The binding site on the target, a DUF1801 domain-containing protein from Flavobacterium, posed a mixed chemical problem: a binder had to cover a loop tryptophan and a small hydrophobic patch while accommodating nearby lysines and arginines. Every effect on binding reported here was computed from predicted structures, and neither structures nor outcomes were measured.

Target sequence: MDTETASFFEKLSHPLQAGILHLRDGIKNSFPSLRENIKWNAPNYQYKDIDFLTFNLAKPKEIRLVLHRGAKVKEALTDNLIDDQSGLLQWAAKDRAILTFSSMDEITAQEQNLKAIIQKWMDRL

Starting nanobody: QVQLQESGGGVVGPGGSLRLACAFSGRGASSMIMAWFRQTPGEERDFVAAISSSGRDISYGDFVEGRFTITRDNAKNTVNLQMNFLKPEDTADYYCAAIIQGFPALGDNYWGQGTQVTVSS

Residues were numbered sequentially along each chain, without an antibody scheme. In the starting model, binder Ile33, Ala50, Ser52, Asp57, Ser59 and Pro104 gathered around target Trp40, while CDR3 also reached across the neighboring strands. Each variant was built on the incumbent, the best design so far, and compared with it.

## Variant 1

The variant with tyrosine in place of binder Phe103, in CDR3, showed better predicted binding and became the incumbent. Both rings packed against target Val66, His68 and Arg96. A hydroxyl may have suited these partly polar surroundings, but no new contact explained the gain.

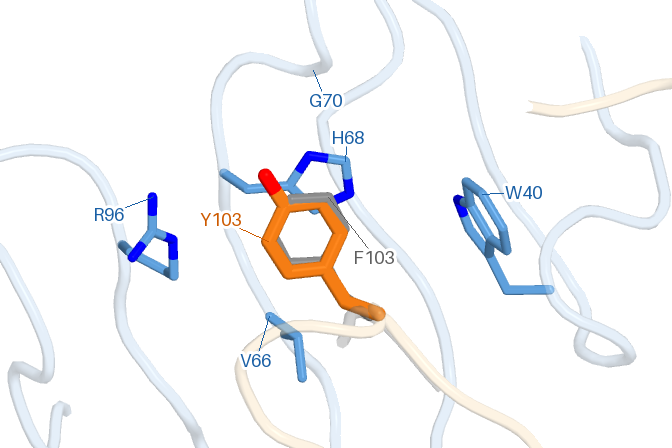
Tyrosine in place of Phe103 near target Val66, His68 and Arg96, with the old side chain gray, the new one orange and target residues blue. The close-ups each come from a single predicted structure, whose polar contacts are dashed; the text follows the consensus of the predictions, so the two can differ.

## Variant 2

The binder was changed by valine in place of Ile99 and alanine in place of Gly102, both in CDR3. Severe impairment of binding was predicted, and the incumbent stayed. Ile99 had made no stable target contact, whereas Gly102 had formed a backbone hydrogen bond with target Trp40. The variant could not be placed reliably. An added methyl may have crowded that close approach, though neither mutation was isolated.

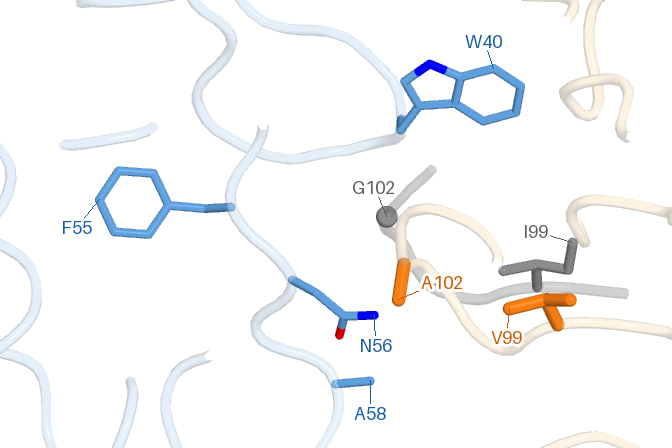
Valine in place of Ile99 and alanine in place of Gly102, with target Trp40, Phe55 and Asn56.

## Variant 3

The model suggested that valine in place of Asp57 (CDR2), with leucine in place of Gly107 (CDR3), greatly hindered recognition, so both were dropped. Binder Asp57 had rested against target Lys39 and Trp40, and Gly107 had only grazed target Asn56. No dependable complex emerged. Either losing an acid beside a lysine or adding bulk to the loop could have been responsible.

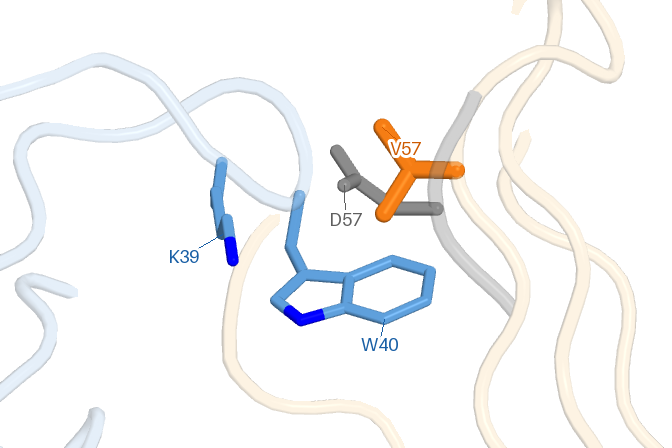
Valine in place of Asp57, beside target Lys39 and Trp40.

## Variant 4

With threonine in place of Gln101, in CDR3, predicted binding deteriorated sharply, and the incumbent held. Glutamine had lain against target Asn41, Ala42, Leu57 and Ala58, hydrogen-bonding to the Leu57 backbone. Threonine bonded to the backbone of target Trp40 and Asn41 instead, losing that link and the Ala42 contact. It was probably too short to span the pocket.

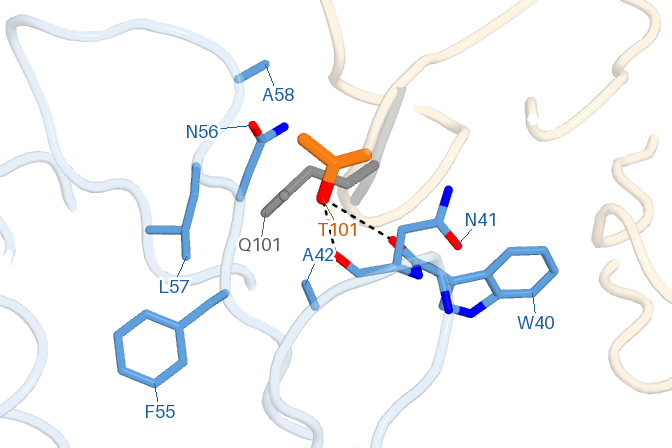
Threonine in place of Gln101, among target Asn41, Ala42, Leu57 and Ala58.

## Variant 5

Between the incumbent and a CDR3 variant with lysine in place of Gly102 and histidine in place of Pro104, the better predicted binder was by far the incumbent. Both original residues had engaged target Trp40, glycine through its backbone and proline by packing. The variant's position was uncertain. Crowding or lost loop rigidity were plausible causes that this pair could not separate.

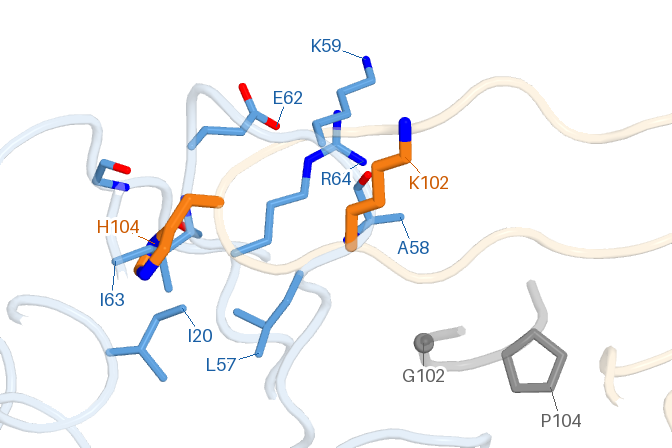
Lysine in place of Gly102 and histidine in place of Pro104, overlaid on the earlier design's pose, with target Leu57, Lys59 and Arg64.

## Variant 6

Leucine in place of Ile100 and tyrosine in place of Pro104, both in CDR3, seemed to diminish predicted affinity greatly and were discarded. Binder Ile100 had made a backbone hydrogen bond to target Asn41, and Pro104 had leaned on target Trp40. No trustworthy arrangement was found. Since leucine retains the same backbone groups, losing proline was the likelier cause, though unproven.

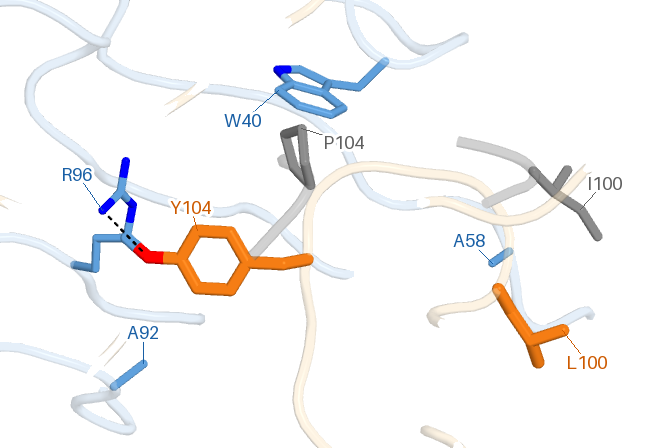
Leucine in place of Ile100 and tyrosine in place of Pro104, with target Trp40, Ala58 and Arg96.

## Variant 7

The variant with lysine in place of both Arg56 (CDR2) and Asn109 (CDR3) showed better predicted binding and took over as incumbent. Lys56 preserved arginine's salt bridge to target Glu4 and hydrogen bond to the target Ile38 backbone. Position 109 had no lasting contact before or after. Binder Ile100 gained packing on target Ala58, but the contacts could not assign credit to either mutation.

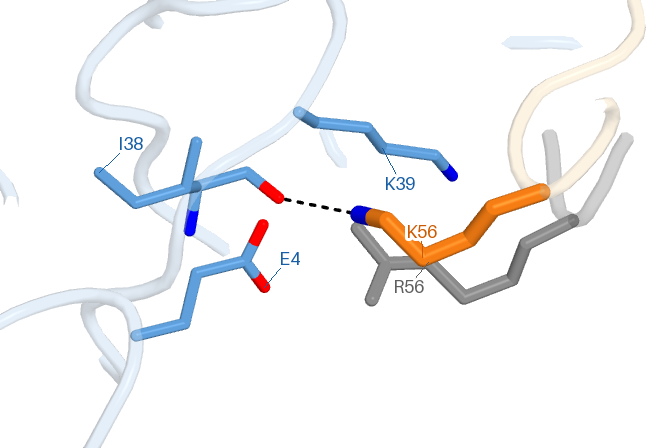
Lysine in place of Arg56, near target Glu4, Ile38 and Lys39.

## Variant 8

CDR3 was changed by tryptophan in place of Asp108. What followed was a large predicted impairment, and the incumbent remained. The aspartate had formed salt bridges with target Lys59 and Arg64, while the variant found no convincing placement. A bulky neutral ring presumably made a poor partner for two positive charges.

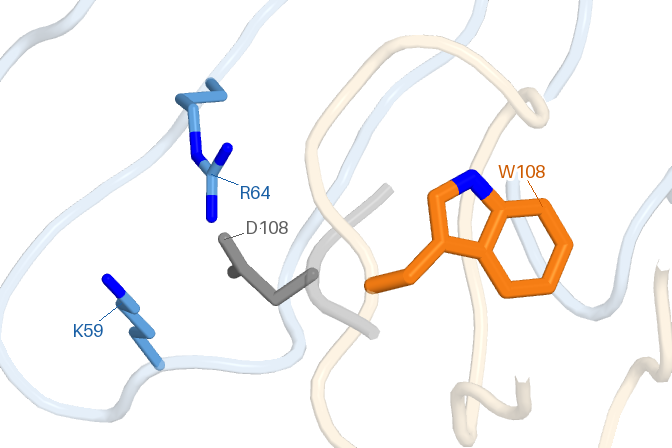
Tryptophan in place of Asp108, overlaid on the earlier design's pose, with target Lys59 and Arg64.

## Variant 9

The model suggested that aspartate in place of Tyr103 and isoleucine in place of Pro104, in CDR3, strongly hindered recognition, and neither was kept. Asp103 formed a salt bridge with target Arg96 but gave up the ring's packing, while Ile104 still touched target Trp40. Binder Gln101 traded target Ala58 for Ala42, and binder Asp108 lost its bridge to target Arg64. The new ion pair apparently could not offset these losses.

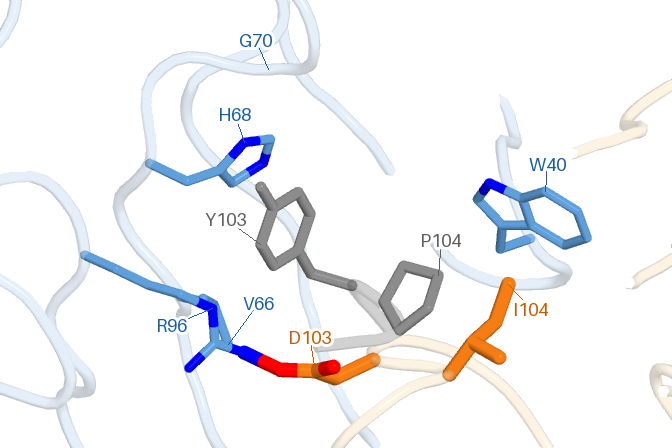
Aspartate in place of Tyr103 and isoleucine in place of Pro104, with target Trp40, Val66, His68 and Arg96.

## Variant 10

With glutamate in place of Ala105, in CDR3, predicted binding improved, making this variant the incumbent. Alanine had only brushed target Arg96, whereas glutamate packed against it and formed a salt bridge. This acid probably helped because it paired with the arginine while leaving the binder's Tyr103 ring in place.

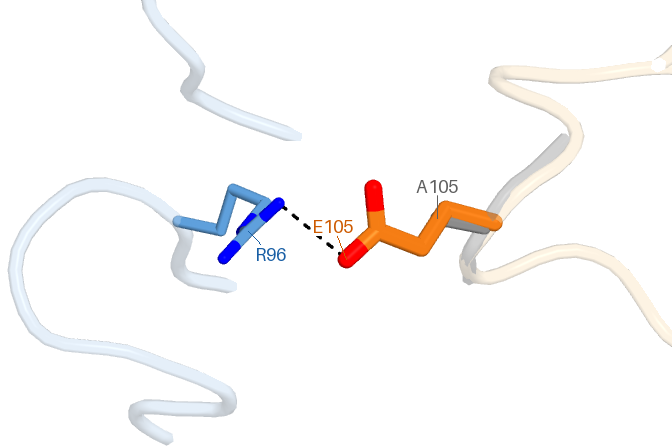
Glutamate in place of Ala105, beside target Arg96.

## Variant 11

Of the incumbent and the variant with tryptophan in place of Gly102, in CDR3, the incumbent was predicted to bind far better and was retained. Glycine's backbone bond to target Trp40 gave way to an unresolved placement. This lone mutation, consistent with the earlier alanine and lysine variants, suggested there was little room for a side chain.

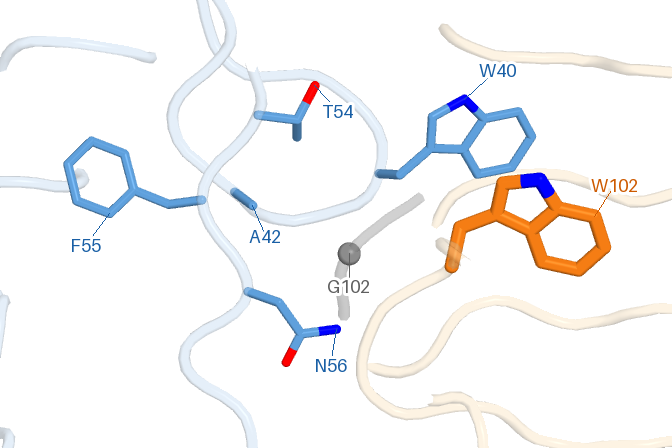
Tryptophan in place of Gly102, near target Trp40, Thr54 and Asn56.

## Variant 12

Glutamate in place of Asp108, in CDR3, seemed to leave predicted affinity intact, and the incumbent stood. The longer acid kept the bridge to target Lys59 and packed on it and Ala58, but lost Arg64. Binder Tyr103 and Leu106 gained backbone bonds to target Asn56, and Leu106 reached target Val66, while binder Ile100 and Gln101 left Ala58. Gains and losses apparently balanced.

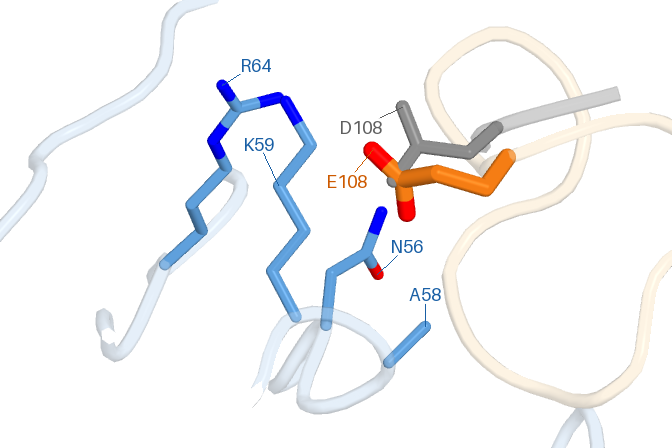
Glutamate in place of Asp108, with target Ala58, Lys59 and Arg64.

## Variant 13

The variant with isoleucine in place of Asp108, in CDR3, showed much poorer predicted binding and was set aside. The bridges to target Lys59 and Arg64 vanished, and isoleucine held no contact in return. Alongside the tryptophan and glutamate results, this pointed to charge as the requirement.

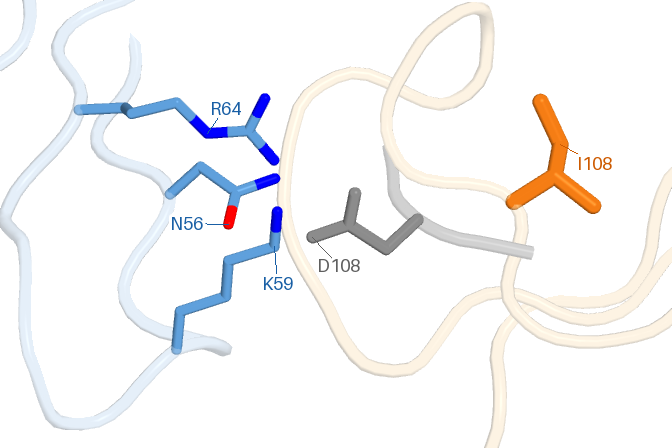
Isoleucine in place of Asp108, near target Lys59 and Arg64.

## Variant 14

CDR3 was changed by isoleucine in place of Tyr103 and asparagine in place of Gly107. Heavy impairment was predicted, leaving the incumbent unchanged. Ile103 still touched target Val66 and His68 but not Arg96. Asn107 turned glycine's glancing contact with target Asn56 into a hydrogen bond. However, binder Glu105 stopped packing on Arg96, and binder Leu106 left target Ala92 and Ile98. Either mutation might have shifted the loop.

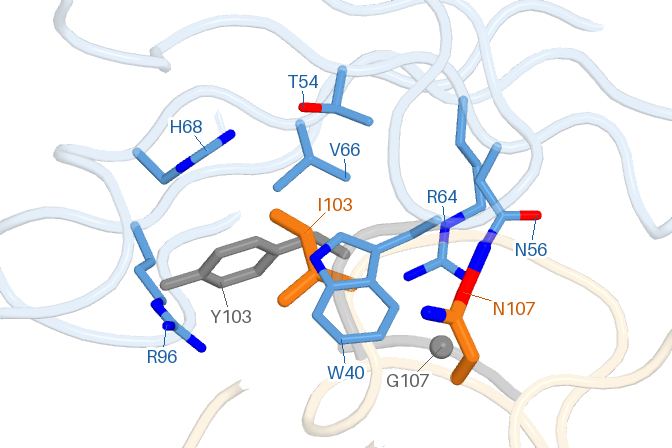
Isoleucine in place of Tyr103 and asparagine in place of Gly107, with target Asn56, Val66, His68 and Arg96.

## Variant 15

The model suggested that arginine in place of Lys56 (CDR2) and lysine in place of Leu106 (CDR3) badly hindered recognition, and the incumbent was kept. Arg56 held the bridge to target Glu4 but lost the Ile38 bond. Lys106 abandoned target Ala92 and Ile98 to lie against the like-charged Arg96. Binder Tyr103 moved off target Val66 and Arg96 onto Trp40. Arginine had been tolerated earlier, so charging a hydrophobic position was the likelier cause.

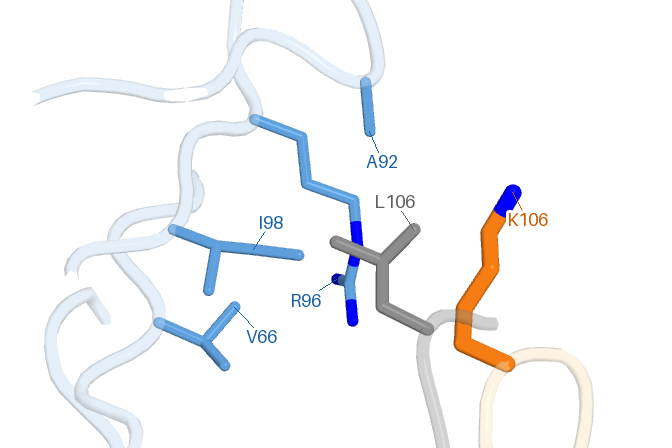
Lysine in place of Leu106, with target Val66, Ala92, Arg96 and Ile98.

## The final design

Variant 10 was the best overall, carrying Lys56, Tyr103, Glu105 and Lys109. It was predicted to bind far better than the start, with a confidently modelled interface.

Final sequence: QVQLQESGGGVVGPGGSLRLACAFSGRGASSMIMAWFRQTPGEERDFVAAISSSGKDISYGDFVEGRFTITRDNAKNTVNLQMNFLKPEDTADYYCAAIIQGYPELGDKYWGQGTQVTVSS

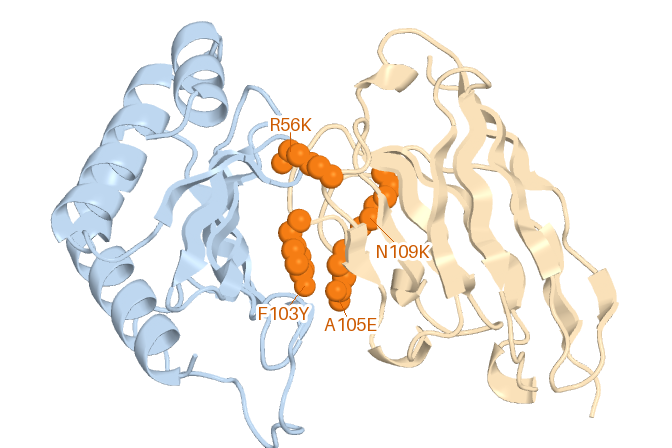
The final complex, with the target pale blue, the binder pale orange and side chains differing from the start as orange spheres.

The predictions favored a binder that enclosed target Trp40, with Gly102 against its backbone and Gln101 long enough to reach target Leu57. They favored acids facing the basic residues: glutamate at binder position 105 for target Arg96, and aspartate or glutamate at 108 for target Lys59, with aspartate also reaching Arg64. Tyrosine at 103 suited target Val66, His68 and Arg96.

On weaker evidence from paired mutations, they favored proline at 104, glycine at 107, leucine at 106 over target Ala92 and Ile98, aspartate at 57, and a positive charge at 56 facing target Glu4. They disfavored side chains at 102, threonine at 101, hydrophobic residues at 108, and new polar contacts gained at the cost of existing packing.